A tryptophan set in a loop is the landmark of this site on a heme-binding protein from Alphaproteobacteria. Our candidate partner is a 78-residue minibinder. Every structure and every effect on binding described here is computed, not measured.

Target: MALVLQKASLTMDAARRIAEAAVARAEQDGLKIAVAVVDQEGAPLALLRMDGVPAPIAEFALDKAYTAAVTGAKTKDFFEHIDSSPALRLGLISRSRLLVWGGGVPAGVDGQIAGGVGVSGGPEEADIACAQHALDAVLGG

Starting binder: HRRFIRFDVEAGGVPEVLEFDATDLNLTDQQIANLSADFAKPIRHYLKGLKDPELAKQAIALLRAQLERIVEAFRRSQ

Predicted structure:
């Protein structure tokens, strides 16, 4: 019986590179975004907010990154397939931010969830693409 | 001219329009459209399968209040 677990978690250096890759992709696509990267526990490691992006958009990115890390699922997939009970739905409305939609992607390393990335500011599909591109570029898809 | 973050939902079989004045927000028309779409999708998921009309009314009231706070956050950020 093991007394401890080993858990992979993103380093600050990996998170910085992921955030920069997301911004680079947004710039190529002519988009203004915010990107957040969190560690295995959902704690913030990096946040970049492009010039002209309102501050609440950055809060959206943080919420998406956290949700992806904690659930282990893309935020689009989590909320499209949530197992609905009345208690769960009421709990989500009462406590969750309304902003947990597409653009959050878990950061997987060696079969473990090591963190999460969240992108906000563009259309949903573009936010997802920026997040996924950034993870692929740094972690090797 | 007036601009709105606006979308339609259905709760307990009853259609509703959620609409928030965005005229004075420092957002482009495209950003307003993106926000409307971004708000509509998760709200429709939260309301899906909520059959009790009184619970649906309560859920819409909570969501409206949360969205008003978000819109106010945009006002404060400019």
């Amino acid at each position: 019986m093991a007394l401890v677990l080993q858990k992979a978690s993103l380093t600050m250096d990996a998170a910085r590179r992921i955030a920069e890759a997301a911004v680079a992709r947004a710039e190529q696509d002519g988009l203004k975004i915010a990107v957040a990267v969190v560690d295995q526990e959902g704690a913030p490691l990096a946040l970049l907010r492009m010039d002209g992006v309102p501050a609440p958009i950055a809060e959206f990115a943080l919420d998406k990154a956290y949700t992806a890390a904690v659930t282990g699922a893309k935020t689009k997939d989590f909320f499209e397939h949530i197992d609905s009970s009345p208690a769960l739905r009421l709990g989500l409305i009462s406590r969750s931010r309304l902003l947990v939609w597409g653009g959050g992607v878990p950061a997987g390393v060696d079969g473990q969830i090591a963190g999460g990335v969240g992108v906000s500011g563009g259309p949903e599909e573009a936010d997802i693409a920026c997040a996924q591109h950034a993870l692929d570029a740094v972690l090797g898809g | 001219h007036r601009r709105f973050i606006r979308f339609d939902v259905e709760a307990g079989g009853v259609p509703e329009v959620l609409e928030f004045d965005a005229t004075d927000l420092n957002l482009t028309d495209q950003q307003i459209a993106n926000l409307s779409a971004d708000f509509a999708k998760p709200i429709r998921h939260y309301l899906k399968g909520l059959k009790d009309p009184e619970l649906a009314k309560q859920a819409i009231a909570l969501l409206r209040a949360q969205l008003e706070r978000i819109v106010e956050a945009f006002r404060r950020s400019q």

That tryptophan, the target's Trp101, faces the binder's first helix. The second helix runs from the target's Ile93 to a patch around Pro56 and Phe60. Mutations are always in the binder, and each mutant is compared with the incumbent, the best design so far.

What happens with L27F/A59K, in a loop and the second helix?

Prediction: Binding is expected to weaken sharply. The binder's Leu27 rests on the target's Pro54, while its Ala59 grazes the target's Ile93. The mutant cannot be placed reliably, so crowding by either larger side chain is only a guess.

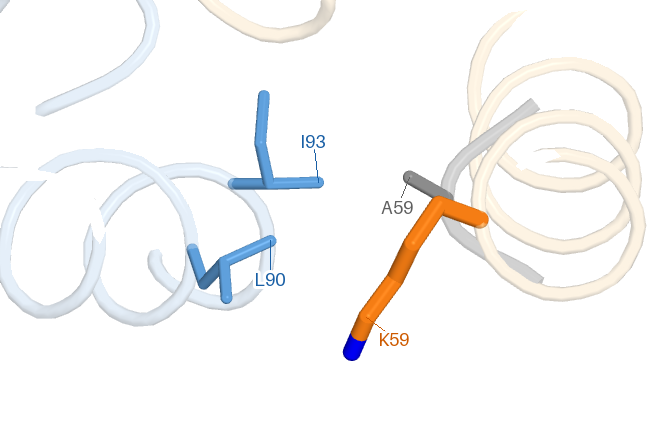
A59K near the target's Leu90 and Ile93, with the old side chain gray, the new one orange and target residues blue. Only one of the repeated predictions is pictured each time, with dashes for its possible hydrogen bonds; only those that persist from model to model count as bonds in the text.

What about valine at both positions, L27V/A59V?

Prediction: The pair is predicted to be tolerated, with no real gain. Val59 packs against the target's Ile93, but the shorter Val27 hardly reaches its Pro54. The changes may cancel, and the incumbent stays.

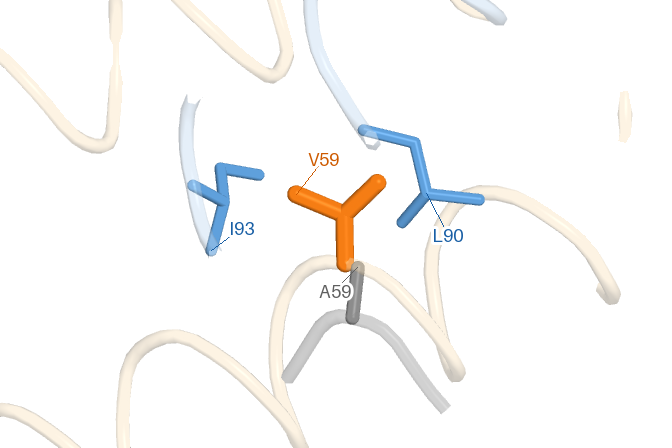
A59V beside the target's Leu90 and Ile93.

How does D38E/F74W fare, lengthening a side chain on each helix?

Prediction: Predicted affinity decreases. The binder's Asp38 lies against the target's Trp101, near the like-charged Asp127, and its Phe74 nestles among the target's Pro54, Pro56, Ile57 and Phe60. Glutamate keeps the charge and tryptophan may be too bulky, but no dependable pose emerges to test either idea.

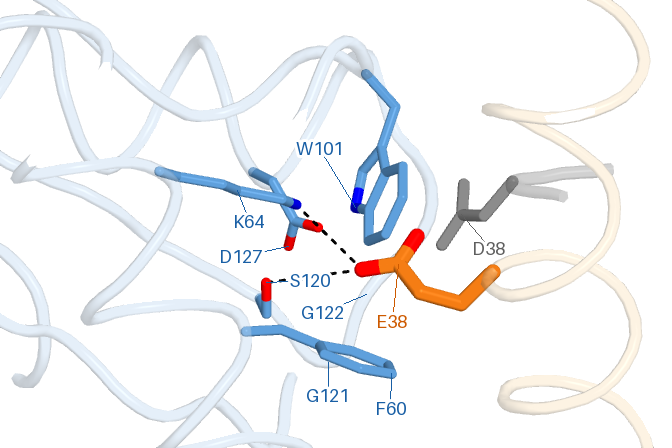
D38E with the target's Trp101, Gly122 and Asp127.

What does F39M/Y46S do, removing two rings from the first helix?

Prediction: Computed affinity hardly changes, and the incumbent stands. Met39 loses phenylalanine's contact with the target's Leu99. Tyr46 touches the target's Phe79, Leu92, Ile93 and Leu98, of which serine retains only Ile93. The contacts do not explain why this costs so little.

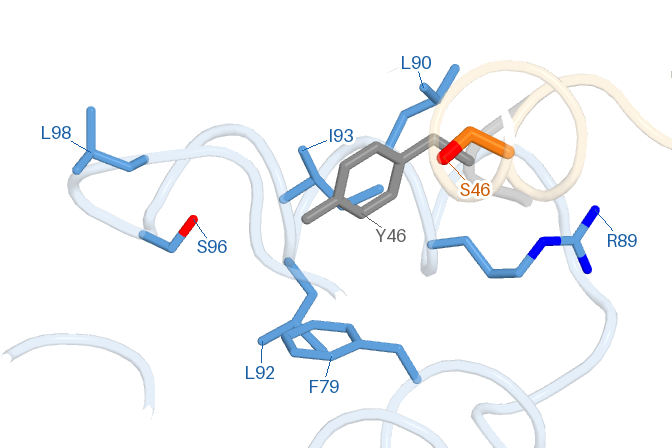
Y46S among the target's Phe79, Leu92, Ile93 and Leu98.

And A73V/F74L, neighbours on the second helix?

Prediction: This mutant is predicted to be severely damaging. The binder's Ala73 only brushes the target's Pro56, whereas its Phe74 covers the surrounding patch. Leucine may be a poor substitute for a flat ring, though the pose is uncertain and valine could share the blame.

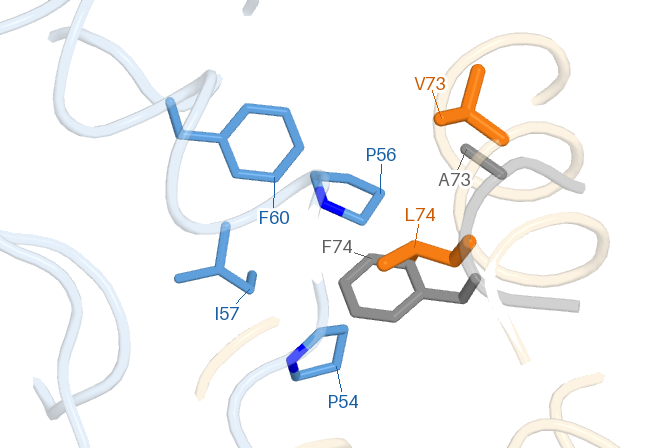
A73V/F74L facing the target's Pro54, Pro56, Ile57 and Phe60.

What follows from P42S, within the first helix?

Prediction: The mutation is predicted to strengthen binding. Proline leans on the target's Trp101, while serine hydrogen-bonds to the backbone of its Leu98. A small hydroxyl seems suited to this exposed backbone, and removing proline may also ease the helix. This mutant becomes the incumbent.

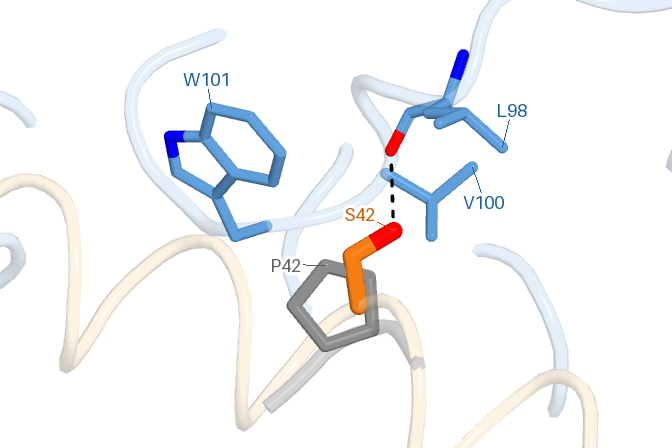
P42S beside the target's Leu98, Val100 and Trp101.

What if D38Q replaces an acid with an amide?

Prediction: D38Q is predicted to impair binding, and is dropped. The binder's Asp38 now hydrogen-bonds to the target's Trp101. Gln38 bonds to that residue through its own backbone instead and reaches the backbone of the target's Gly122. The binder's Tyr46 also leaves the target's Phe79, but the contacts give no clear cause.

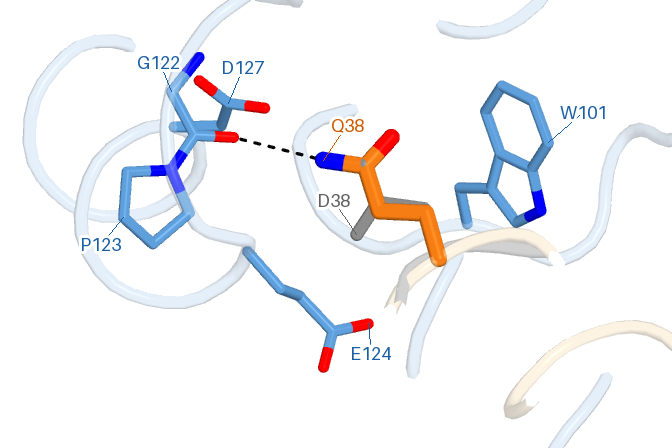
D38Q near the target's Trp101, Gly122 and Asp127.

Where does Y46E/L62M lead, changing both helices?

Prediction: Predicted affinity decreases steeply, and the pose becomes doubtful. The binder's Tyr46 occupies the hydrophobic patch around the target's Phe79 and Ile93, and its Leu62 also touches Ile93. Since serine was tolerated at position 46, burying a charge is a likelier problem than losing the ring, though methionine may contribute.

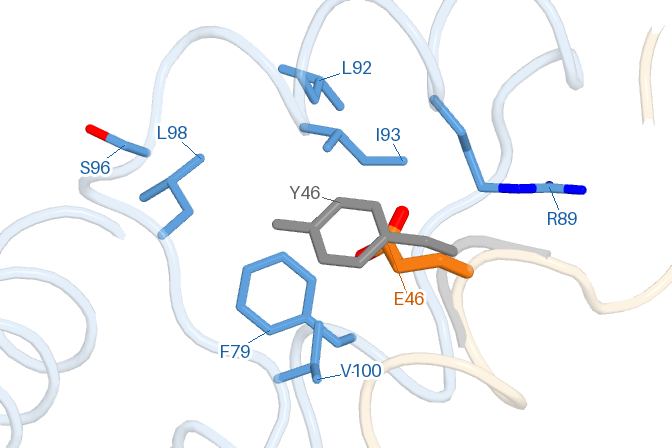
Y46E among the target's Phe79, Leu92, Ile93 and Leu98.

What does a different ring do in F74H?

Prediction: It is predicted to weaken binding drastically. The binder's Phe74 sits on the target's Pro54, Pro56, Ile57 and Phe60, and with histidine no trustworthy complex is found. This lone mutation suggests that a smaller, polar ring cannot satisfy so nonpolar a surface.

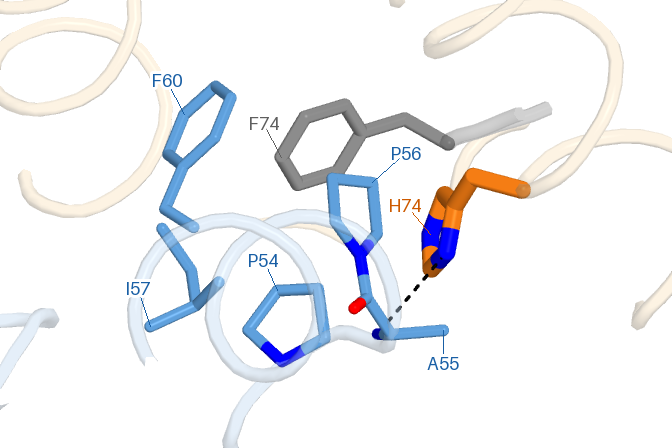
F74H facing the target's Pro54, Pro56, Ile57 and Phe60.

How about a positive charge next door, A73K?

Prediction: Modelled binding stays about level, so the incumbent remains. Lysine reaches further than alanine, lying along the target's Pro56 and forming a salt bridge with its Glu59. Such an exposed ion pair may be worth little, and the binder's Gln66 meanwhile loses touch with the target's Leu98.

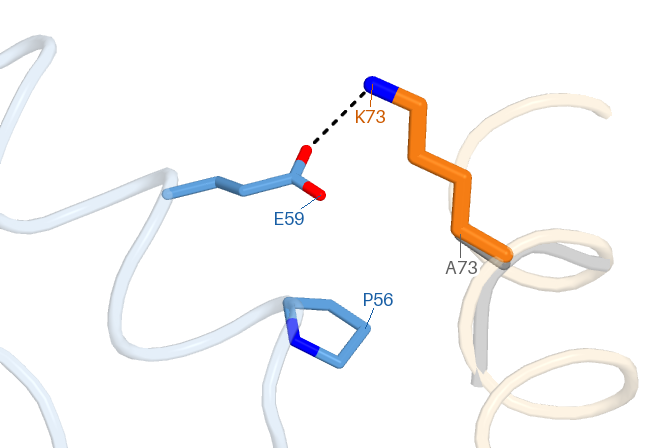
A73K with the target's Pro56 and Glu59.

What comes of D38Q/K41I, a turn apart on the first helix?

Prediction: The combination is predicted to improve binding. The binder's Lys41 forms a salt bridge with the target's Glu124; isoleucine gives that up and packs against both Glu124 and Trp101. Gln38 shifts from Trp101 to Glu124. The binder's Ser42 gains hydrogen bonds to the backbone of the target's Leu99 and Trp101, and its His45 bonds to Trp101.

Since D38Q alone was predicted to hurt, Ile41 appears to make the difference, at least alongside Gln38. Both mutations enter the incumbent.

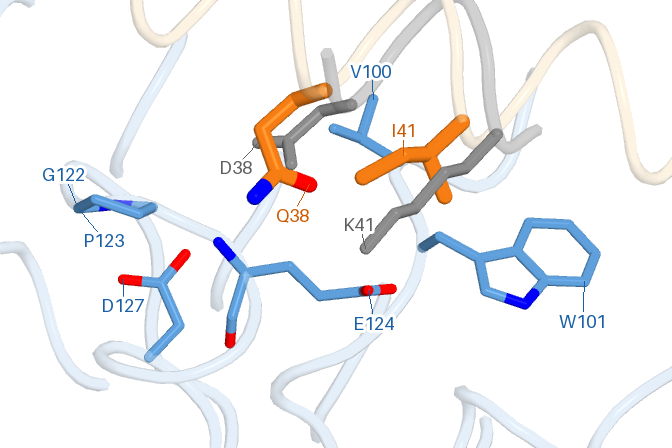
D38Q/K41I beside the target's Trp101, Gly122 and Glu124.

What should we expect from Q31T/I41Y, on the same helix?

Prediction: A large loss of affinity is predicted. Thr31 drops glutamine's hydrogen bond to the backbone of the target's Gly52. Tyr41 still touches the target's Trp101 but trades Glu124 for the backbone of Lys76. The binder's Ser42 loses its bonds to the target backbone, perhaps because the larger ring displaces the helix.

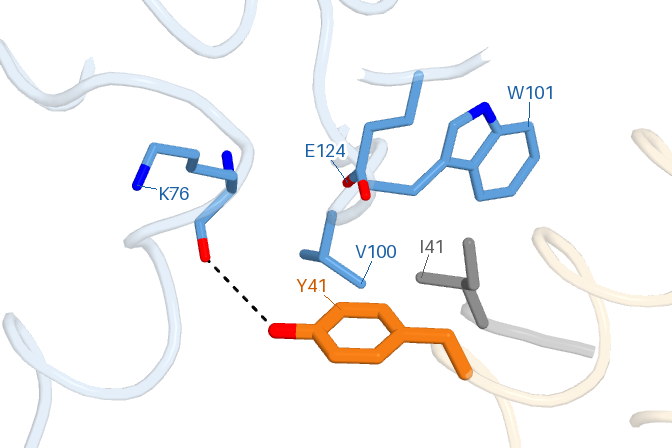
I41Y with the target's Lys76, Trp101 and Glu124.

What is the effect of H45F, one turn further along?

Prediction: H45F is predicted to be highly damaging. The binder's His45 packs on the target's Phe79 and Trp101 and hydrogen-bonds to Trp101 and, through its backbone, Arg89. Phenylalanine keeps the packing without those bonds, and the binder's Ser42 loses its bonds too. Histidine's polar ring probably helps position the helix.

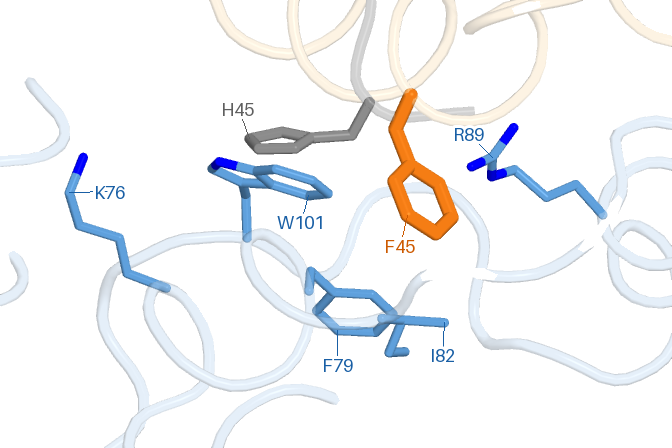
H45F among the target's Phe79, Arg89 and Trp101.

How do the branched side chains of L27V/Q66I perform?

Prediction: They are predicted to impair binding greatly. The binder's Gln66 hydrogen-bonds to the backbone of the target's Ile93 and Ser96; isoleucine cannot, and only skims Ile93. Val27 again recedes from the target's Pro54, and the binder's Ser42 comes unfastened. L27V was tolerated in an earlier pairing, so suspicion falls on Q66I, without proof.

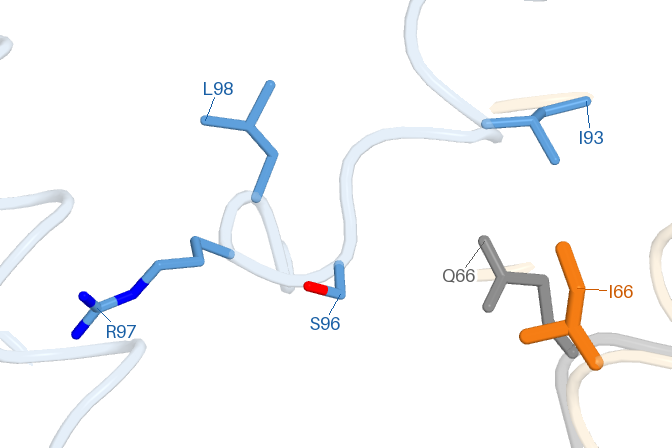
Q66I near the target's Ile93, Ser96 and Leu98.

And I41H/S42L, side by side on the first helix?

Prediction: Predicted affinity decreases markedly. His41 loses isoleucine's packing on the target's Trp101 and scarcely meets its Glu124. Leu42 packs against the target's Leu99 and Trp101 but cannot make serine's hydrogen bonds, and the binder's His45 loses its own. Nonpolar contact seems a poor exchange here, though either mutation could be responsible.

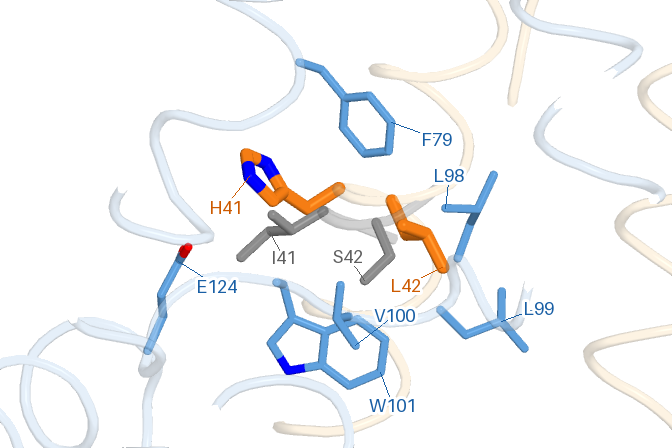
I41H/S42L beside the target's Leu99, Trp101 and Glu124.

What happens when L27R/F74L alters the loop and the second helix?

Prediction: Binding is predicted to weaken severely, with no credible pose. Both original residues touch the target's Pro54. Arginine brings a charge to this nonpolar spot, and leucine again removes the ring at position 74, so both are plausible causes.

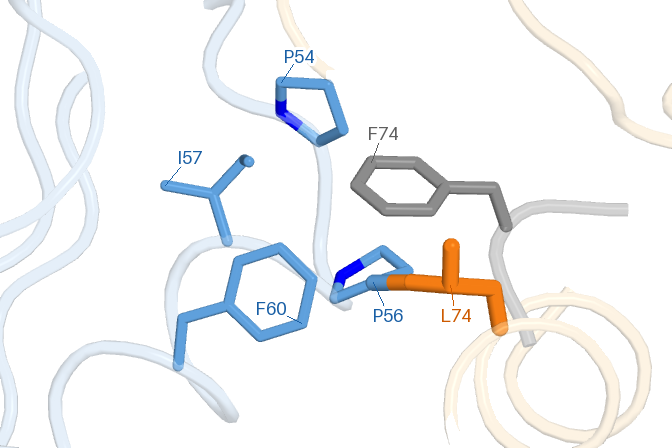
F74L facing the target's Pro54, Pro56, Ile57 and Phe60.

What of the hydrophobic exchanges in L27M/I70F?

Prediction: These are predicted to be very damaging. Met27 still meets the target's Pro54, and Phe70, like isoleucine, meets its Phe60 and Leu98. However, the binder's His45, Tyr46 and Gln66 each lose a hydrogen bond. Added bulk may shift the binder, although neither mutation is tested alone.

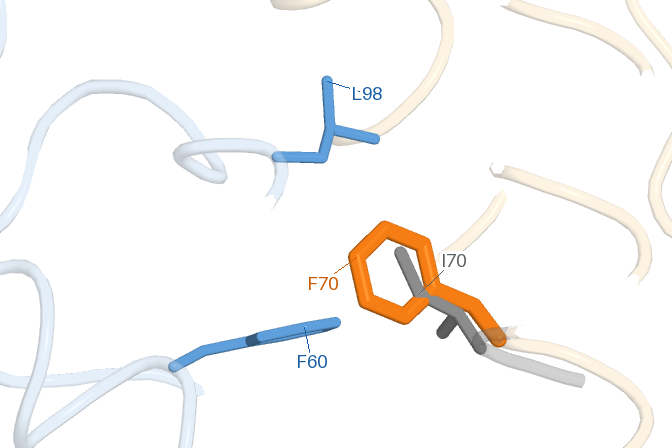
I70F against the target's Phe60 and Leu98.

What does D8E/A73K bring, in the first strand and second helix?

Prediction: The pair is predicted to be advantageous and becomes the incumbent. Position 8 has no lasting target contact with either acid, while Lys73 again lies on the target's Pro56 and pairs with its Glu59. A73K alone made little difference in an earlier incumbent, so the contacts cannot say whether Glu8 or the changed background accounts for the gain.

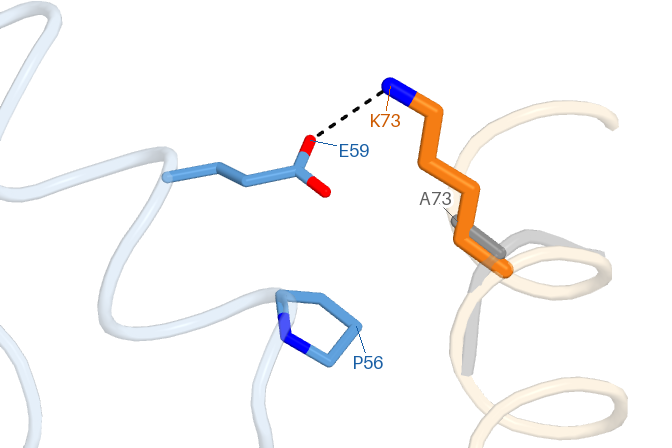
A73K with the target's Pro56 and Glu59.

The best design overall is therefore D8E/D38Q/K41I/P42S/A73K, predicted to bind far better than the start, with a confidently modelled interface.

Final binder: HRRFIRFEVEAGGVPEVLEFDATDLNLTDQQIANLSAQFAISIRHYLKGLKDPELAKQAIALLRAQLERIVEKFRRSQ

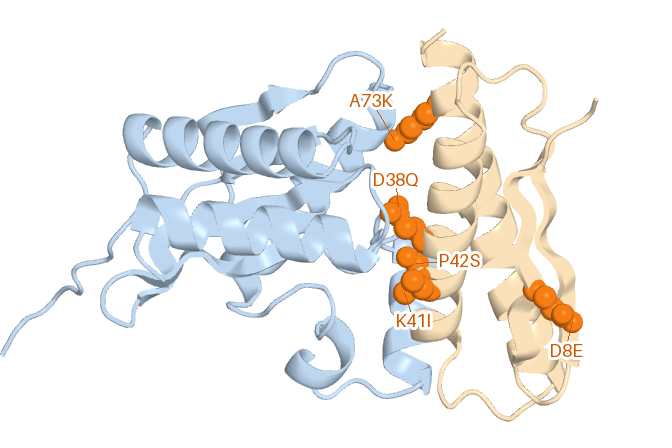
The whole final complex, with the target pale blue, the binder pale orange and side chains that differ from the start as orange spheres.

What, then, does this target want? Around its Trp101, the predictions favor a binder with a small hydroxyl at position 42 to engage the backbone, histidine at 45 to pack and hydrogen-bond, and isoleucine at 41, accompanied by glutamine at 38. On the second helix they favor phenylalanine at 74 for the target's Pro54, Pro56, Ile57 and Phe60. Less directly, they support keeping glutamine at 66 for the target backbone and isoleucine at 70, with lysine at 73 a possible partner for the target's Glu59.

The predictions argue against replacing the binder's Phe74 or exchanging its hydrogen-bonding side chains at 42, 45 and 66 for purely nonpolar ones. More tentatively, they disfavor charge at 27 or 46 and rings at 41 or 70.